The target was Immunity protein 50 from Pseudomonas, or possibly one domain of it: MKHWNELDGSIFLSKIFSYPVEIGKIALFSFTIENDQPSISMDFDIPEFPDNLPEKWKSTEYNMCRTGITCNDIKDLKILNLPVHEVFTVQINRENDYFTFEAISDSASIKFNTKFISITEPTVYINGPDDYYFK

The starting nanobody, numbered sequentially along its chain, was: QVQLQESGGGLEQPGGSLRLSCATSGVTRPLVLMGWYRQAPGKQRELVATFIGGGSTKYADFVEGRFTISRDNAKNTVYLQMNGLRPEDTAVYYCHASPKLWAPDPGDQYWGQGTQVTVSS

In silico complex, binder last:
């Protein structure tokens, strides 16, 4: 089982979470392909929330955590159905000289190989109304 | 392994007060949800109150300002102050915690054994 902490760019994630954060479920916000590198960028929410917040983020109202990945030197991209706003289960596997990426939901999938992968610095925000996940 | 231990339930008269406590131990991941559910006989378990993320709170509508959730991080304990108790508050009250706000796996939900609250008219 792999953690987001194992990716390049994870220093800040490792500071704001006192425990390793498992790679698992994401709520996909955006997915961007740049064809001429080629590269993929993804922004998504994770269901975990930081327990060691920086001083500037101290607010009783923050309830969501967003992060993302940047992937460079993409090969074998396959997208099944339009990846609309929904929950995906992510798996990332390290091969000898590249990574395999899979995100699978009930209705869609995103699969590719990438030579480089890094995590973006997480942010926190308010999803209002605050009972969004308790309807 | 994560353990949640409730205390403070009991028998009370209408209009009375109780304070429930839930001590946590064995936490290996940051908890994003920490709070209280209840289940009356023949009814489904329902949210009472919970902390969310950095300290946001959510109360069920039936609480109507009568209950207050609080925490003591030094003791790893969450509390439910229950005032203005009514017979319909009679239920088993469960402490609940999760490291995930949404889409939890079965092993991502932690429950106490429950404490009985009885409000007799």

All structures and effects described here came from computer predictions of the interface, not from measurements.

The first mutant, p.Lys58Glu in the binder's CDR2, ranked far lower than the start. Lys58 had rested against target Phe134, whereas the mutant could not be placed reliably on the target. Reversing the charge near target Asp130 and Asp131 probably introduced repulsion.

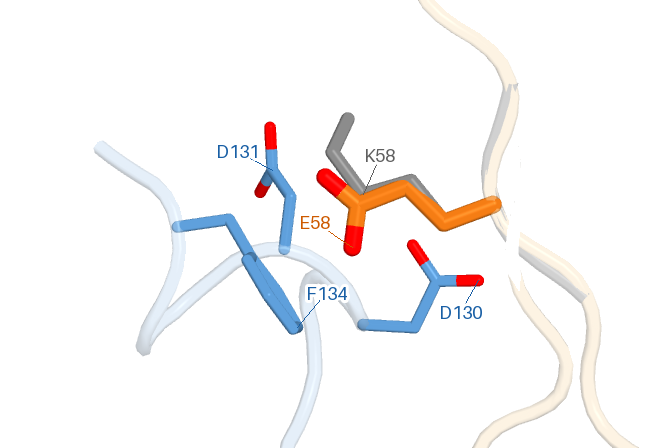
p.Lys58Glu laid onto the earlier pose, with the old side chain gray, the new one orange, and target Asp130, Asp131 and Phe134 blue. Only one of the repeated predictions is pictured each time, with dashes for its possible hydrogen bonds; the discussion ignores those that don't recur across predictions.

In CDR1, p.Pro30Leu was predicted to be harmful. The proline had touched target Tyr19 and Asp51, but leucine left the binding mode uncertain, perhaps because its shape suited this spot less well.

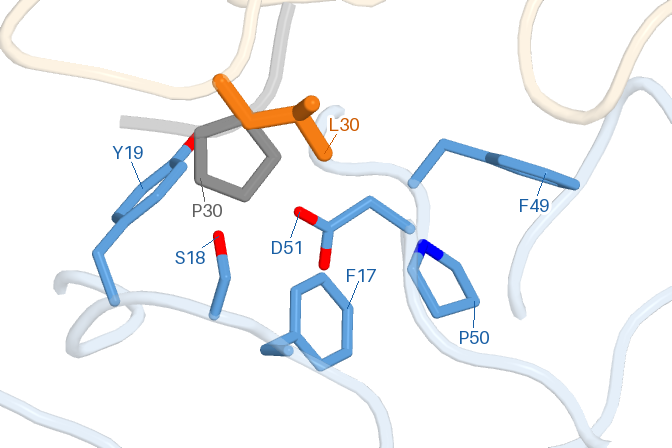
p.Pro30Leu near target Tyr19, Phe49 and Asp51.

The CDR2 mutation p.Ser56Tyr ranked better. Serine had hydrogen-bonded to the backbone of target Glu61; tyrosine instead lay against target Asn63 and Ile126, and binder Lys100 gained a salt bridge to target Glu48. The broad ring probably covered surface that serine could not reach. This mutant became the running best.

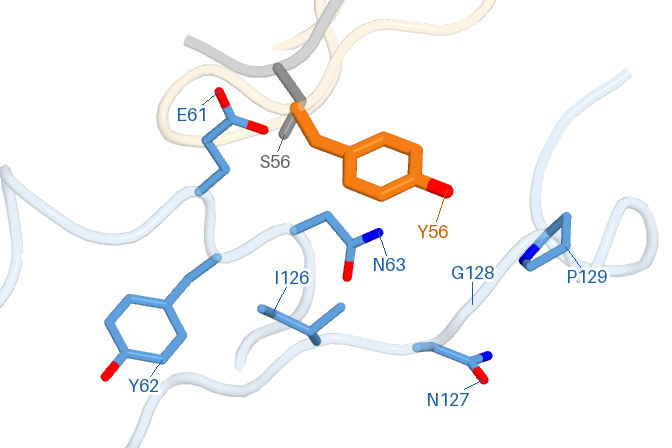
p.Ser56Tyr with target Glu61, Asn63 and Ile126.

With p.Thr28Asn in CDR1, the nanobody was expected to be a much weaker binder. Thr28 had only grazed target Tyr19, yet the mutant had no dependable pose. So faint a contact did not explain the loss.

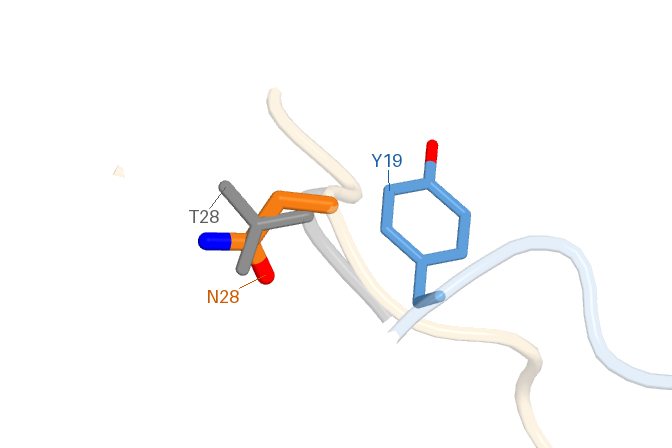
p.Thr28Asn beside target Tyr19.

In CDR3, p.Ala103Pro ranked about level with the running best and was not kept. Alanine's backbone had hydrogen-bonded to target Lys25, while proline, which lacks an amide hydrogen, simply leaned on that residue. The Lys100 salt bridge also disappeared, suggesting that neither bond was essential.

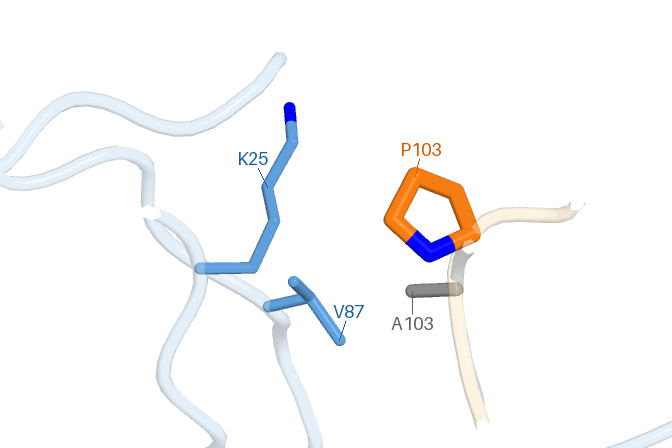
p.Ala103Pro with target Lys25 and Val87.

Shortening a CDR3 side chain with p.Leu101Val gave a better predicted binder. Valine retained leucine's backbone hydrogen bond and packing with target Pro47, though not its contact with Phe49. Next door, binder Trp102 gained a hydrogen bond to the backbone of target Ile46 and a contact with Met64, so the compact branched residue may have let the loop settle closer. The mutation was carried forward, although binder Lys58 and Lys100 lost contacts.

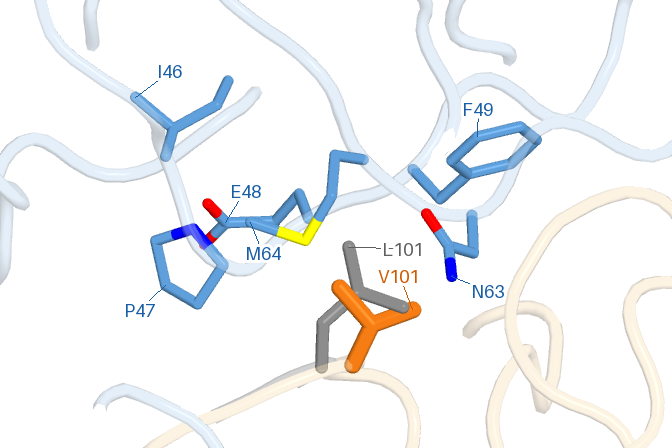
p.Leu101Val among target Ile46, Pro47, Phe49 and Met64.

The neighboring mutation p.Trp102Asn ranked far worse. Tryptophan had nestled among target Lys25, Ile26, Ala27, Asp45, Ile46, Pro47, Met64 and Val87, and without it no convincing complex emerged. A small amide presumably could not fill this largely nonpolar site.

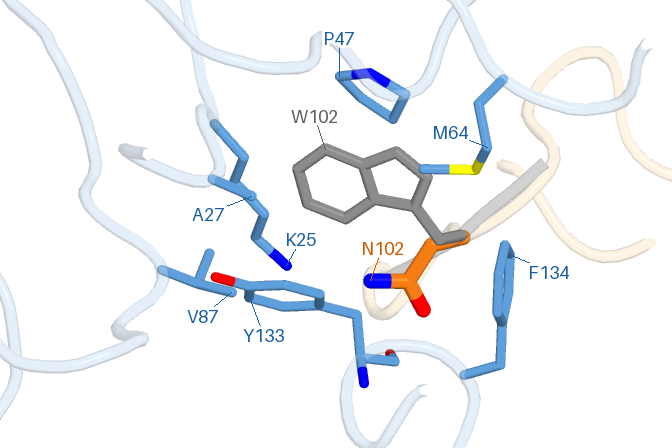
p.Trp102Asn laid onto the earlier pose, near target Lys25, Ala27, Pro47, Met64 and Val87.

Back in CDR2, p.Tyr56Asn was predicted to be very harmful. Asparagine still touched target Glu61 and Asn63 but no longer reached Ile126, which suggested that the ring's hydrophobic contact mattered.

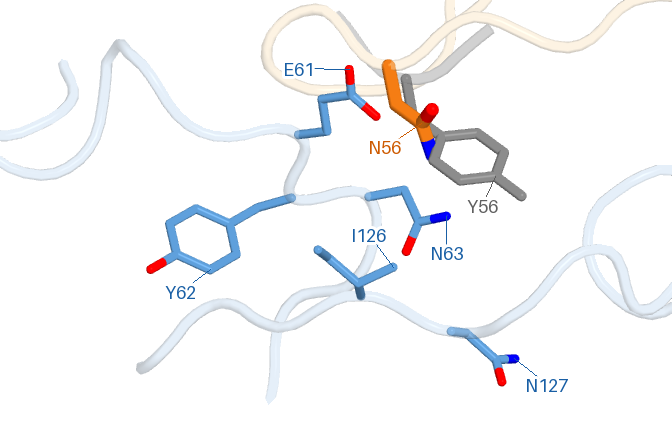
p.Tyr56Asn with target Glu61, Asn63 and Ile126.

The CDR3 mutant p.Ser98Ala ranked lower. Neither residue made a lasting contact with the target, but binder Ala103 and Asp105 both lost their bonds to target Lys25. The serine hydroxyl may have helped shape the loop.

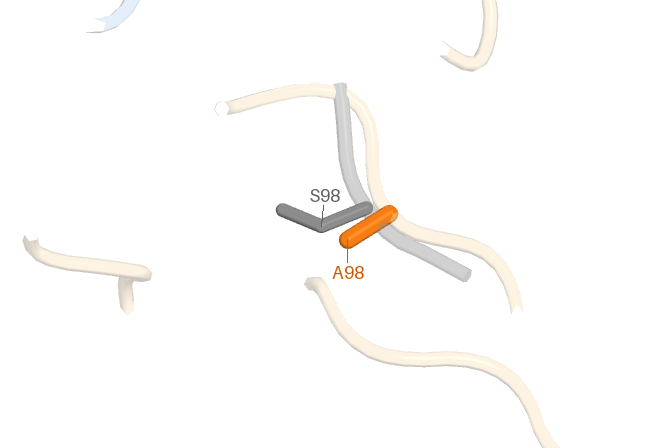
p.Ser98Ala, with no target residue close enough to be drawn.

The double mutant p.Gly54Tyr + p.Pro99Lys, spanning CDR2 and CDR3, was expected to be a stronger binder and became the running best. Tyr54 kept glycine's backbone hydrogen bond with target Tyr62 and added packing against target Phe49, Leu53, Lys58 and Tyr62. Pro99 had merely brushed the target, and Lys99 made no persistent contact. Filling that hydrophobic patch was a plausible source of the gain, but neither mutation was tested alone.

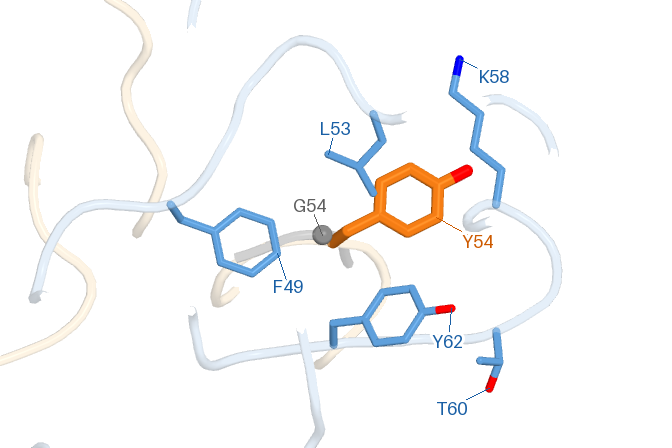
p.Gly54Tyr with target Phe49, Leu53, Lys58 and Tyr62.

Combining CDR1 and CDR3 changes in p.Arg29Lys + p.Val101Phe produced a much poorer predicted binder. Arg29 had lain against target Tyr19 and Val101 against Pro47 and Phe49, but the mutant's placement was unreliable. Phenylalanine may have crowded the site, or lysine may have been a poor substitute for arginine's flat guanidinium group; the effects could not be separated.

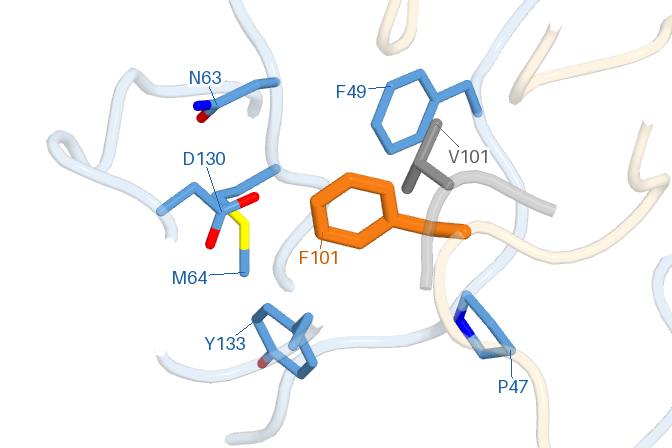
p.Val101Phe near target Pro47, Phe49, Met64 and Tyr133.

The single mutation p.Val101Ala ranked far lower. Alanine preserved the backbone bond to target Pro47 and still touched Pro47 and Phe49, yet binder Tyr54 lost its packing with target Leu53 and Lys58 and its bond to Tyr62. Valine's bulk may therefore have helped position the binder well beyond CDR3.

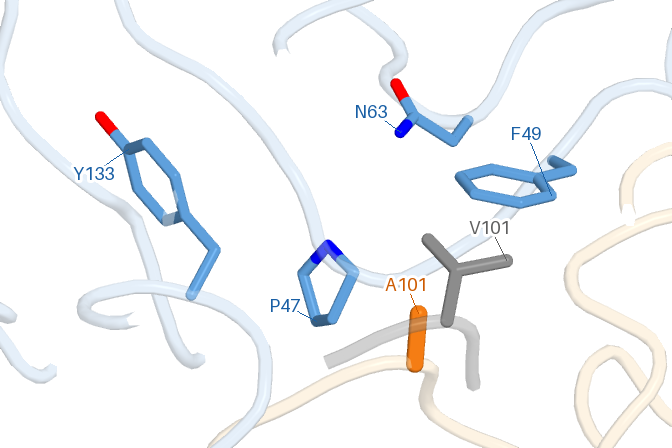
p.Val101Ala with target Pro47 and Phe49.

In CDR2, p.Tyr56Glu was expected to weaken binding greatly. Glutamate formed hydrogen bonds with target Thr60 and Asn63 but gave up Ile126, while binder Tyr54 shifted from target Tyr62 toward Asp51. New polar bonds apparently could not replace the ring, and a negative charge beside target Glu61 may have added to the cost.

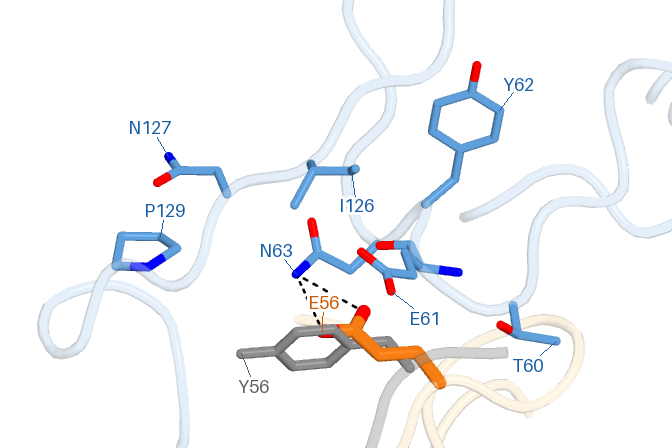
p.Tyr56Glu with target Thr60, Glu61, Asn63 and Ile126.

The CDR1 mutation p.Pro30Ile was predicted to be harmless, though no improvement, so proline stayed. Isoleucine kept the contact with target Tyr19 and dropped the one with Asp51. Proline was thus replaceable, but the contacts did not show why isoleucine was tolerated when leucine, in an earlier background, was not.

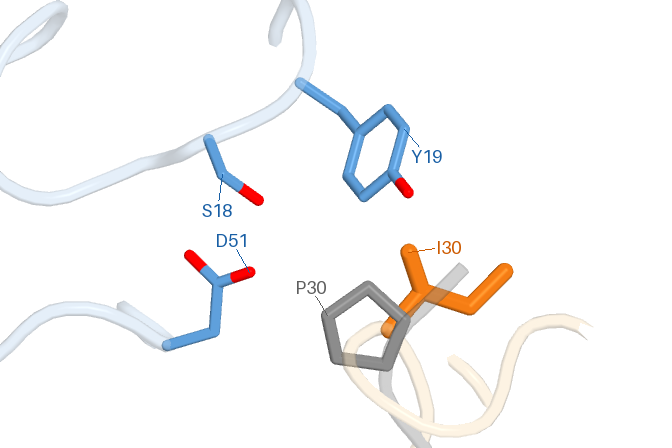
p.Pro30Ile beside target Ser18, Tyr19 and Asp51.

Placing an acid in CDR2 with p.Tyr54Asp made the design rank far worse. Of tyrosine's partners, only target Lys58 remained, and CDR3 also lost its bonds to target Lys25. A short charged group seemed ill suited to the patch formed by target Phe49, Leu53 and Tyr62.

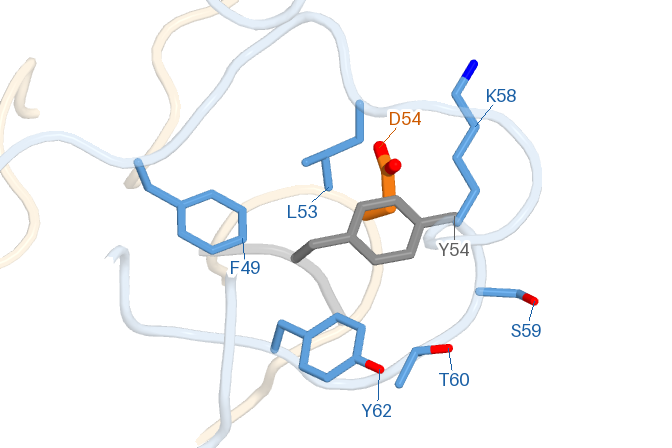
p.Tyr54Asp with target Phe49, Leu53, Lys58 and Tyr62.

Tried on the current running best, p.Tyr56Asn again gave a far poorer predicted binder. Asparagine hydrogen-bonded to the backbone of target Thr60 and Glu61 but lost Asn63 and Ile126, and binder Tyr54 left target Tyr62. Since asparagine was neutral, charge alone was unlikely to explain the glutamate result.

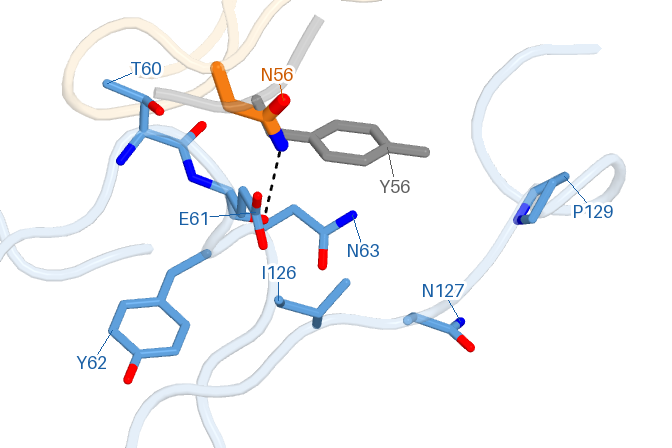
p.Tyr56Asn with target Thr60, Glu61, Asn63 and Ile126.

The CDR2 mutant p.Gly53Lys ranked worse. Glycine had lightly touched target Phe49 and Tyr62, whereas lysine lay against Asp51. Binder Tyr54 exchanged its hold on target Tyr62 for hydrogen bonds to the backbone of Asp51 and Asn52, suggesting that the added side chain displaced the loop.

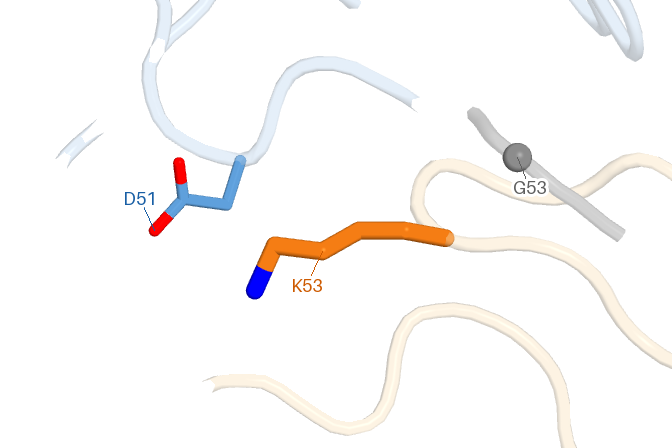
p.Gly53Lys beside target Asp51, with the old binder laid onto the new pose.

The best design overall carried p.Gly54Tyr + p.Ser56Tyr + p.Pro99Lys + p.Leu101Val, ranked far higher than the start and had a confidently predicted interface: QVQLQESGGGLEQPGGSLRLSCATSGVTRPLVLMGWYRQAPGKQRELVATFIGYGYTKYADFVEGRFTISRDNAKNTVYLQMNGLRPEDTAVYYCHASKKVWAPDPGDQYWGQGTQVTVSS

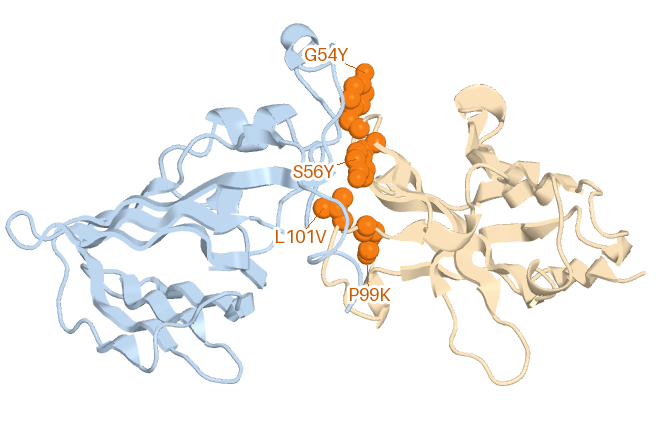
The final complex, with the target pale blue, the binder pale orange and the side chains that differ from the start as orange spheres.

Taken together, the predictions favored an interface carried by aromatic side chains in CDR2 and CDR3. Binder Trp102 filled the site around target Ala27, Ile46, Pro47, Met64 and Val87. Tyr54 covered target Phe49, Leu53 and Tyr62, and Tyr56 reached target Asn63 and Ile126. At binder position 101, beside target Pro47, valine was preferred to both the longer leucine and the smaller alanine.

Around that core, the predictions favored keeping binder Lys58, which in the final model paired with target Asp130, and Asp105, which paired with target Lys25, although the latter was never mutated. They also favored retaining Thr28, Gly53 and Ser98 despite their scant contacts, while position 30 accepted proline or isoleucine and position 103 alanine or proline. The changes to avoid were an acid at 58, lysine at 53, leucine at 30, and small polar or acidic replacements for the aromatic residues, even where these offered new hydrogen bonds.